Substitutions in a minibinder against dephospho-CoA kinase

A tyrosine on one strand of the target offered a broad aromatic face, and both helices of a 68-residue minibinder rested against it. The target was dephospho-CoA kinase from Candidatus Naiadarchaeales. All structures and changes in binding described here were computed, and none was checked by experiment.

Target sequence: MKIIAFVGMPGSGKTLATDFLKEKGISVFRLGDLTDDELKKRKLPRNEENERKIREELRGKFGMQVYADYAVKKLKLLDSKPYVAALDGVRSFEEYSLLKKEFGDDFCAVGLMSGAKIRHSRLHVRPERSLTKEQCVSRDESELKNLNHGSTISMADYHLINEGSDKEHFKREVLALIEKITHHKV

Starting binder sequence: SAFEDHRRAAANAFQRVLKLDVAQAKVVRDGKGEKKEELEKEYDEAHKEFMEKASKLKEAQDAYIASQ

Predicted starting complex, target first:
């Protein structure tokens, strides 16, 4: 089973790239489901503040790899393993490192590289959960300082530049790359 | 390998872009706004270098994948 993760800063197109694979019938497993399960268990409303508090608590208690541990357990419990699966939400370097250790060459990270100006513009104008410039900067600082996400992007097996505004062009680049590295027609 | 060398070069250039993004925000937040124009120039230069390295990486990556 080939396992794909898109890694990149907020606004780099990770969720969009993962959605392209989902539209093609590739199974997607969300690391963030662990946070959702914890919110439900605690009967807390789903919002940015509560999600952040849970993420920080779980990472503080169980380590920066905890969300990847959760994903590894889910993948190993599959009764019927697809030949391609995607992980959504790989962020910290510890998560990347655990996945590489567990799956070796079967795990492939694709680094999405976009500069801050274009990423912040995308986050500002998006129809849901739009961010101010100050919020974008704060999130970038947290990703780099607290998660070491810069190292995760640098160590990715393959890279795509996503500096354009043409979503159909980006979709074609994503699908072409995934088809080539997985040998799976999408 | 050529692919790995280009991957490392593009990744290093990108990390400089990310570092300068954070530095710009800190200058504004700390009330050191007179340095903002200097950092914007450094960011634009780093971003241009990143795009050049990334273009070369794309070519090397495509060739590497085709050889697999």
């Amino acid at each position: 089973m080939k396992i794909i993760a898109f890694v990149g800063m907020p606004g780099s197109g990770k969720t969009l790239a993962t959605d392209f694979l989902k539209e093609k019938g590739i199974s997607v497993f969300r690391l963030g489901d662990l946070t959702d399960d914890e919110l439900k268990k605690r009967k807390l409303p789903r919002n940015e503040e509560n999600e952040r508090k849970i993420r920080e608590e779980l990472r503080g208690k169980f380590g920066m790899q905890v969300y990847a541990d959760y994903a590894v357990k889910k993948l190993k419990l599959l009764d019927s393993k697809p030949y391609v699966a995607a992980l959504d939400g790989v962020r910290s370097f510890e998560e990347y490192s655990l996945l590489k250790k567990e799956f070796g060459d079967d795990f492939c990270a694709v680094g999405l590289m976009s500069g801050a100006k274009i990423r912040h513009s995308r986050l500002h104008v998006r129809p849901e959960r739009s961010l101010t410039k100050e919020q974008c900067v704060s999130r970038d600082e947290s990703e780099l300082k607290n998660l070491n996400h810069g190292s995760t992007i640098s160590m990715a097996d393959y890279h795509l530049i996503n500096e354009g505004s043409d979503k159909e062009h980006f979709k074609r680049e994503v699908l072409a790359l995934i088809e080539k590295i997985t040998h799976h027609k999408v | 390998s050529a692919f790995e060398d280009h991957r490392r070069a593009a990744a290093n250039a990108f990390q400089r872009v990310l570092k300068l993004d954070v530095a710009q925000a800190k200058v504004v937040r700390d009330g050191k706004g007179e340095k903002k124009e200097e950092l914007e120039k450094e960011y634009d230069e780093a971003h241009k270098e990143f795009m050049e390295k990334a273009s070369k990486l794309k070519e090397a990556q495509d060739a590497y994948i085709a050889s697999q």

Each candidate was made from the best design so far, called the parent. Substitutions always refer to the binder.

The prediction for Q15N with I65L showed essentially no effect on binding, so the starting design remained the parent. On the first helix, the shorter amide still hydrogen-bonded to target S154. On the second, leucine lay against target Y158 and K180 as isoleucine had. Binder D62 gained a salt bridge to that lysine, without evident benefit.

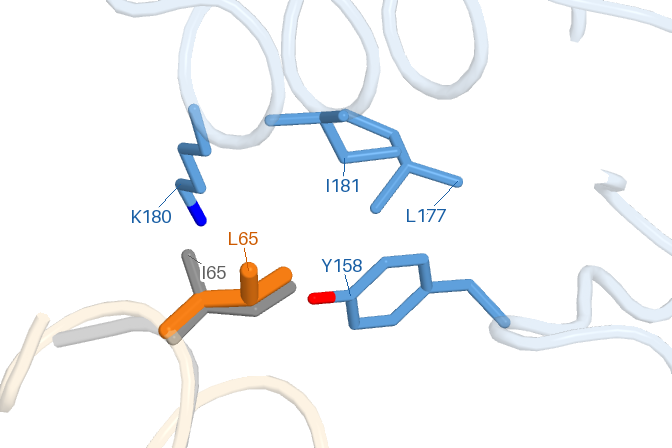
I65L is shown beside target Y158, K180 and I181, with the old side chain gray, the new one orange and target residues blue. Each close-up shows one of several predicted models, with close polar atoms joined by dashes; a bond that most other predictions lack is treated as absent in the text.

When Q15L and Q61V were modeled together, they appeared to impair binding severely. Leucine 15 gave up the hydrogen bond to target S154 and touched G150. Valine 61 could not reproduce glutamine's hydrogen bond to the target H159 backbone, and it left Y158 for L160 and E173. The whole binder shifted, plausibly for want of that backbone anchor, although neither substitution was tested alone.

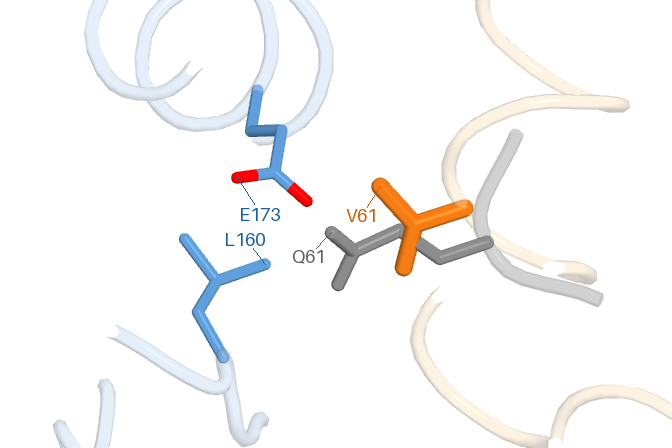
Q61V is shown near target L160 and E173, with the old binder laid onto the new pose.

Predicted binding for the F14Y and H47F variant was stronger than for the parent, which it replaced. Tyrosine kept the ring's contacts with target M113, S114 and I153 and added a hydrogen bond to the S114 backbone. Phenylalanine 47 stayed against target E163 but lacked histidine's hydrogen bond. Elsewhere, binder D21 lost its salt bridge to target R119. Adding a polar anchor to an already seated ring may have helped, but the gain belonged to the pair.

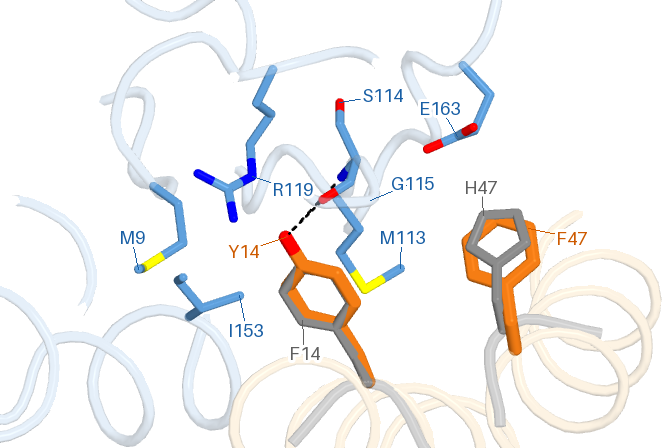
F14Y and H47F are shown with target M113, S114, I153 and E163.

The computed effect of R7W with L18K was strongly unfavorable. No reliable bound arrangement emerged, leaving only the old contacts to interpret. Arginine 7 had hydrogen-bonded to the target backbone at S154 and A156, which a bulky indole would struggle to mimic. Leucine 18 had rested on target M9 and L144, a nonpolar patch probably ill suited to a charge.

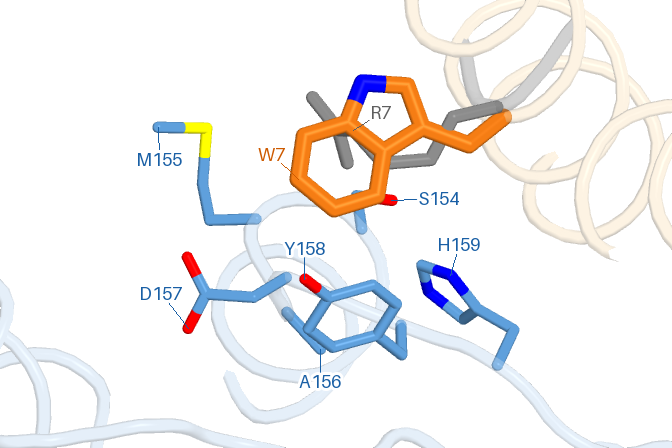
R7W is overlaid on the parent's pose beside target S154, A156 and H159.

Modeled together, Q15L, D21E, V22L and I65L appeared to enhance binding, and this candidate became the parent. Leucine 15 traded hydrogen bonds for packing against target G150 and S154. Glutamate 21, a carbon longer than aspartate, formed a salt bridge with target R119 and kept a hydrogen bond to the A116 backbone. Leucine 22 spread beyond target E141 to D140 and L144, leucine 65 added target I181, and binder D62 paired with target K180. Better reach seemed the common theme, though no single substitution could be credited.

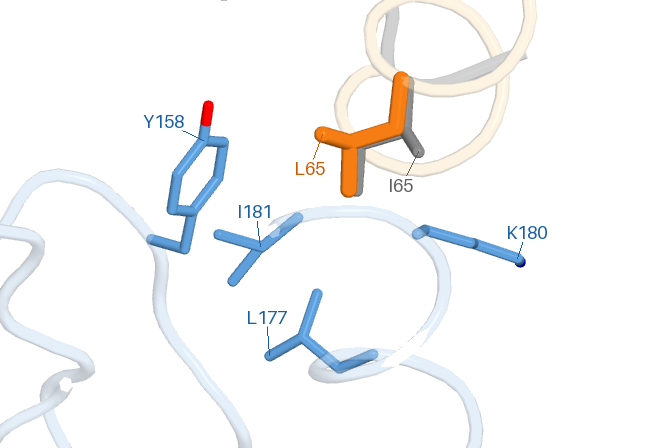
I65L is shown with target Y158, L177, K180 and I181.

Binding for the R7T and L22A variant was predicted to be weaker than for the parent. Threonine still touched target H159 but lost arginine's backbone hydrogen bonds, while alanine retained only target L144. The binder shifted, and its F3 left target Y158. Both replacements were probably too short to preserve the fit.

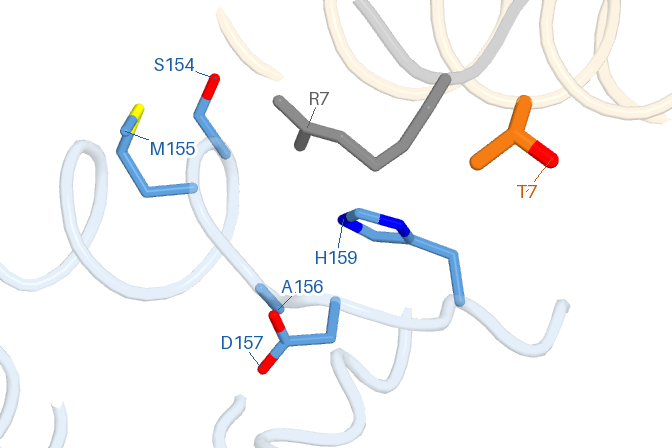
R7T is shown with target S154, A156 and H159.

The calculation for K26R, G33L, K36L and K48A gave a neutral effect on binding, and the parent was kept. Positions 33, 36 and 48 had no lasting contact with the target before or after. Arginine 26 formed a salt bridge with target E141 but also approached the positive K145, so attraction and repulsion may have canceled.

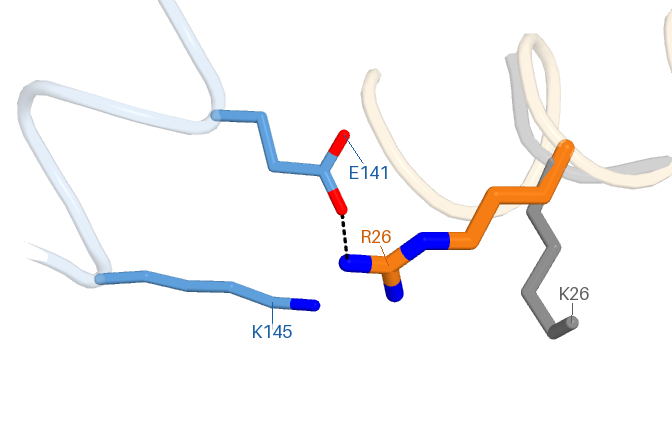
K26R is shown with target E141 and K145.

In the model, L18V, F47Y, K58D and L65K greatly impaired binding. The shorter valine kept target M9 but lost L144, and tyrosine 47 only grazed target E163. Lysine 65 abandoned target Y158, K180 and I181, perhaps repelled by the lysine among them, while position 58 lost an already marginal contact. Packing thus eroded at several separate places, which could account for the size of the drop.

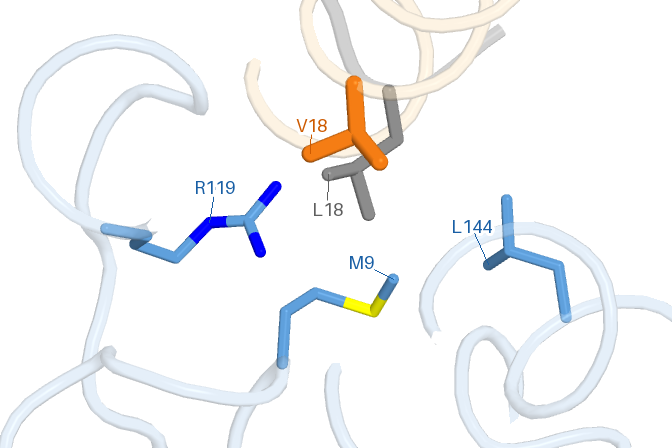
L18V is shown with target M9, R119 and L144.

Expected binding for R7E, Y14H, L18F and R29E fell far below the parent's. The binder could not be placed with confidence. Glutamate 7 could not donate arginine's hydrogen bonds, and glutamate 29 would face target E141, formerly a salt-bridge partner, with a like charge. The new rings at 14 and 18 may also have fitted poorly.

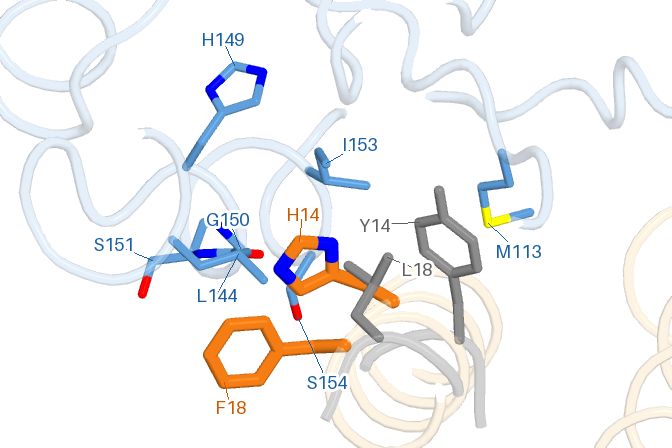
Y14H and L18F are overlaid on the parent's pose near target M113, L144 and I153.

The predicted effect of R29L with A54N was unfavorable. Leucine 29 lost the salt bridge to target E141 and merely brushed E134 and V137, although binder K26 took over the pairing. Asparagine 54 stayed on target I161, where a polar amide probably suited the hydrocarbon surface less well than alanine had. Binder L15 and L22 also lost some packing.

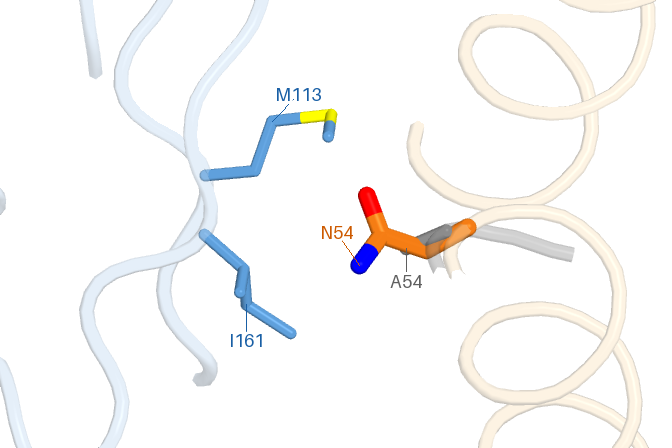
A54N is shown with target M113 and I161.

A model combining R7Q, L15K, E21D and K58L suggested impaired binding. Glutamine 7 bonded to the target backbone at D157 instead of S154 and A156, lysine 15 scarcely reached target G150 and S154, and aspartate 21 lost the bridge to target R119. Leucine 58 gained contact with target I161, apparently too little to compensate.

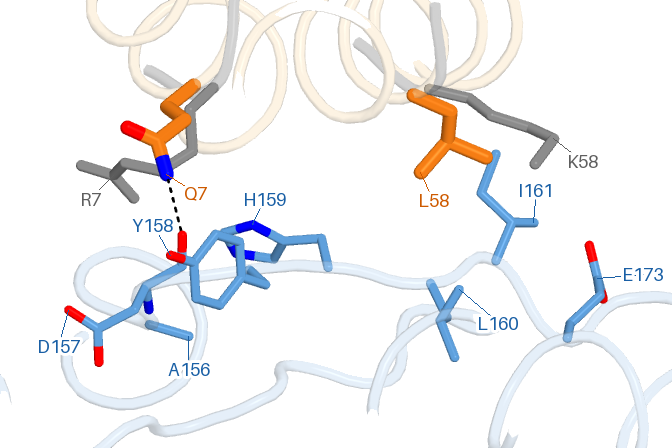
R7Q and K58L are shown with target A156, D157, H159, I161 and E173.

Computed binding for the Y43W and Q68N variant was about level with the parent, which stayed in place. Tryptophan settled against target K117, which tyrosine had only skimmed, while position 68 remained at the fringe of target H183. Binder E21 and L22 lost some packing, possibly offsetting the larger ring's contribution.

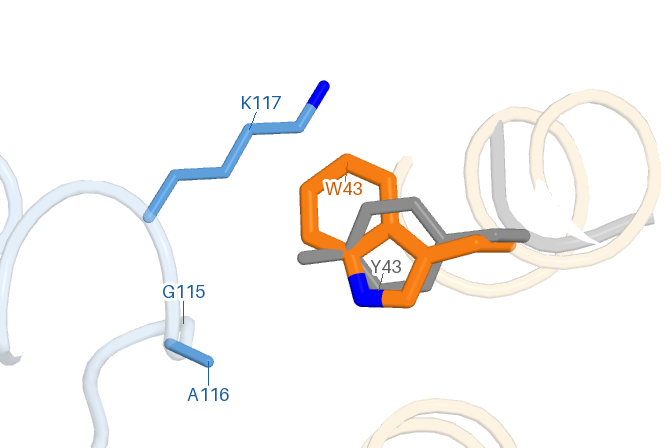
Y43W is shown with target G115, A116 and K117.

The prediction for A11K, E21L, M51F and A54F was strongly unfavorable. Leucine 21 could form neither the salt bridge to target R119 nor the hydrogen bond to A116. Lysine 11 still met target S154, and both phenylalanines lay on target I161. However, binder R7 and Y14 lost their hydrogen bonds to the target backbone at S154 and S114, respectively, suggesting that added bulk disturbed the surrounding fit.

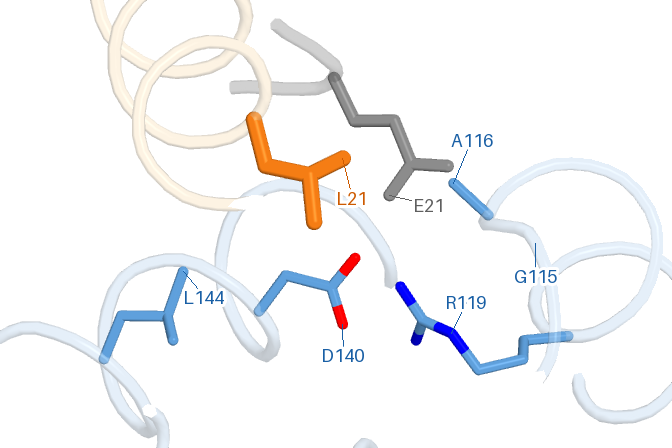
E21L is shown with target A116, R119, D140 and L144.

As modeled, L15N with Q24L left binding about the same, and the parent was retained. Asparagine exchanged leucine's packing for a hydrogen bond to target S154, so this spot seemed to accept either kind of contact. Position 24 had no steady partner in either form.

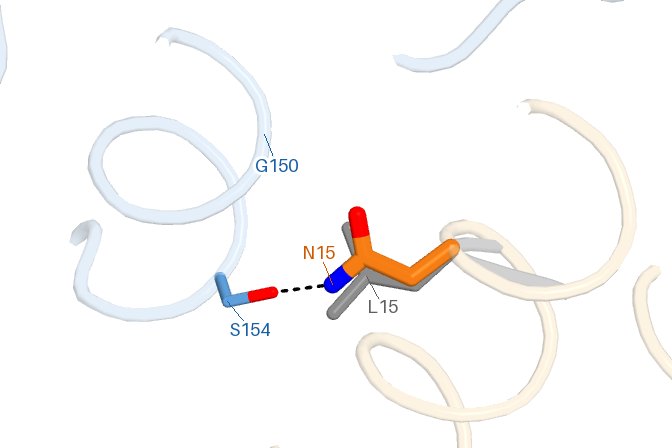
L15N is shown with target G150 and S154.

Predicted binding for Y14T, L15I, D62N and L65A was much weaker than for the parent. No dependable complex was obtained. Threonine removed the ring that had covered target M113 and I153, and with isoleucine it put adjacent beta-branched residues into a helix, which is generally unfavorable. Asparagine 62 removed the charge paired with target K180, and alanine 65 offered less surface to target Y158 and I181. Any of these could have contributed.

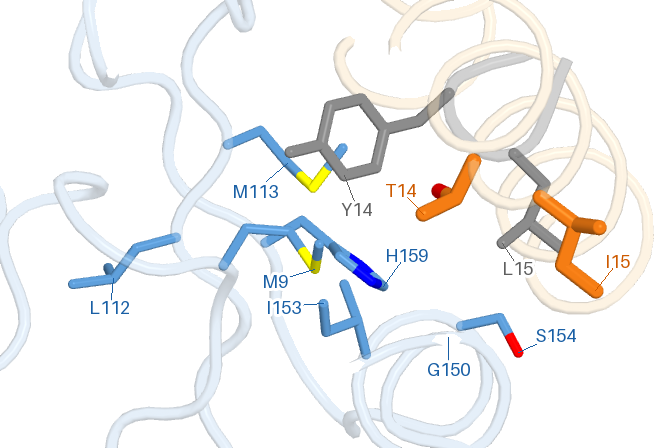
Y14T and L15I are overlaid on the parent's pose near target M113, G150, I153 and S154.

The computed effect of L57W with Q61R was unfavorable. Tryptophan extended from target H159 to I161, but arginine 61 lost target Y158 and the H159 backbone hydrogen bond, making only faint contact with E173. The binder shifted, as it had in the candidate containing Q61V, supporting the inference that glutamine helped position the second helix.

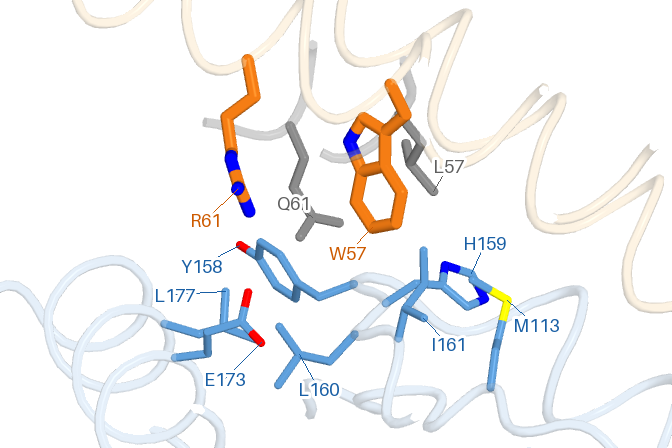
L57W and Q61R are shown with target Y158, H159, I161 and E173.

When Y14F, E21K, R29Q and D62P were modeled, binding appeared severely impaired. No trustworthy placement resulted. Phenylalanine 14 had been compatible with the starting complex, so the other changes were likelier causes. They removed the charged partners of target R119, E141 and K180, brought a positive charge toward R119, and introduced proline into a helix.

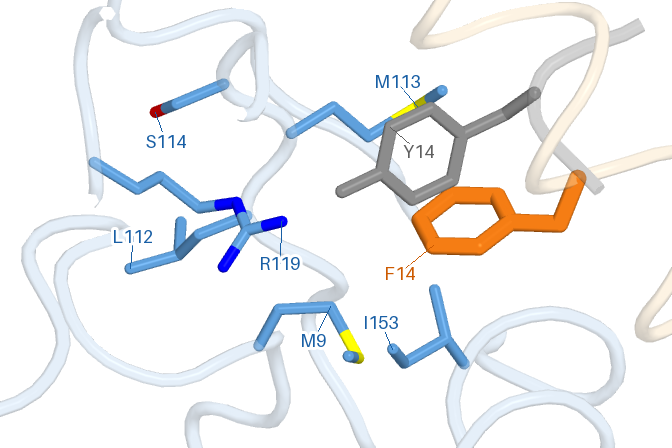
Y14F is shown with target M113, S114 and I153.

The best design overall carried F14Y, Q15L, D21E, V22L, H47F and I65L. It was predicted to bind better than the starting design, with a confidently modeled interface.

Final binder sequence: SAFEDHRRAAANAYLRVLKLELAQAKVVRDGKGEKKEELEKEYDEAFKEFMEKASKLKEAQDAYLASQ

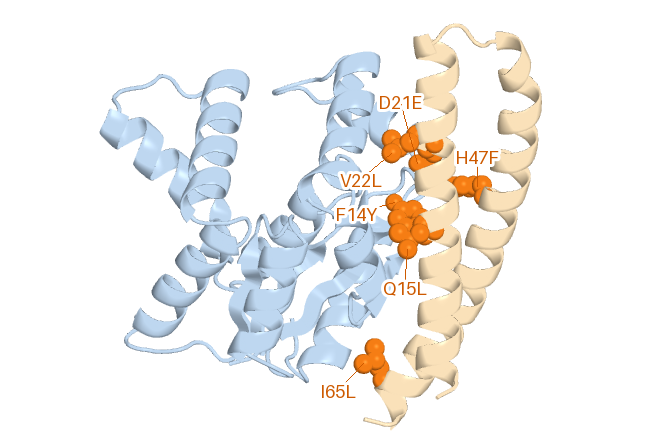
The final complex is shown with the target pale blue, the binder pale orange and side chains that differ from the start as orange spheres.

Because substitutions came in groups, the preferences of single positions remained inferences. On the binder's first helix, the predictions favored arginine at 7 and tyrosine at 14 to hydrogen-bond to the target backbone, with leucines at 18 and 22 around target L144. They also favored glutamate at 21 facing target R119 and arginine at 29 facing target E141. Position 15 accepted leucine or asparagine.

On the second helix, the favored design placed nonpolar residues at 47, 50, 51, 54 and 57 along target M113, H159, I161 and E163. It kept glutamine at 61 for the target H159 backbone and aspartate at 62 for target K180, while binder F3, Y64 and L65 gathered around target Y158. Changes outside this interface brought no predicted gain. The predictions disfavored combinations that shortened the packing leucines or replaced them with charges, reversed paired charges, crowded the small positions 11 and 54, or removed the side chains bonded to the target backbone.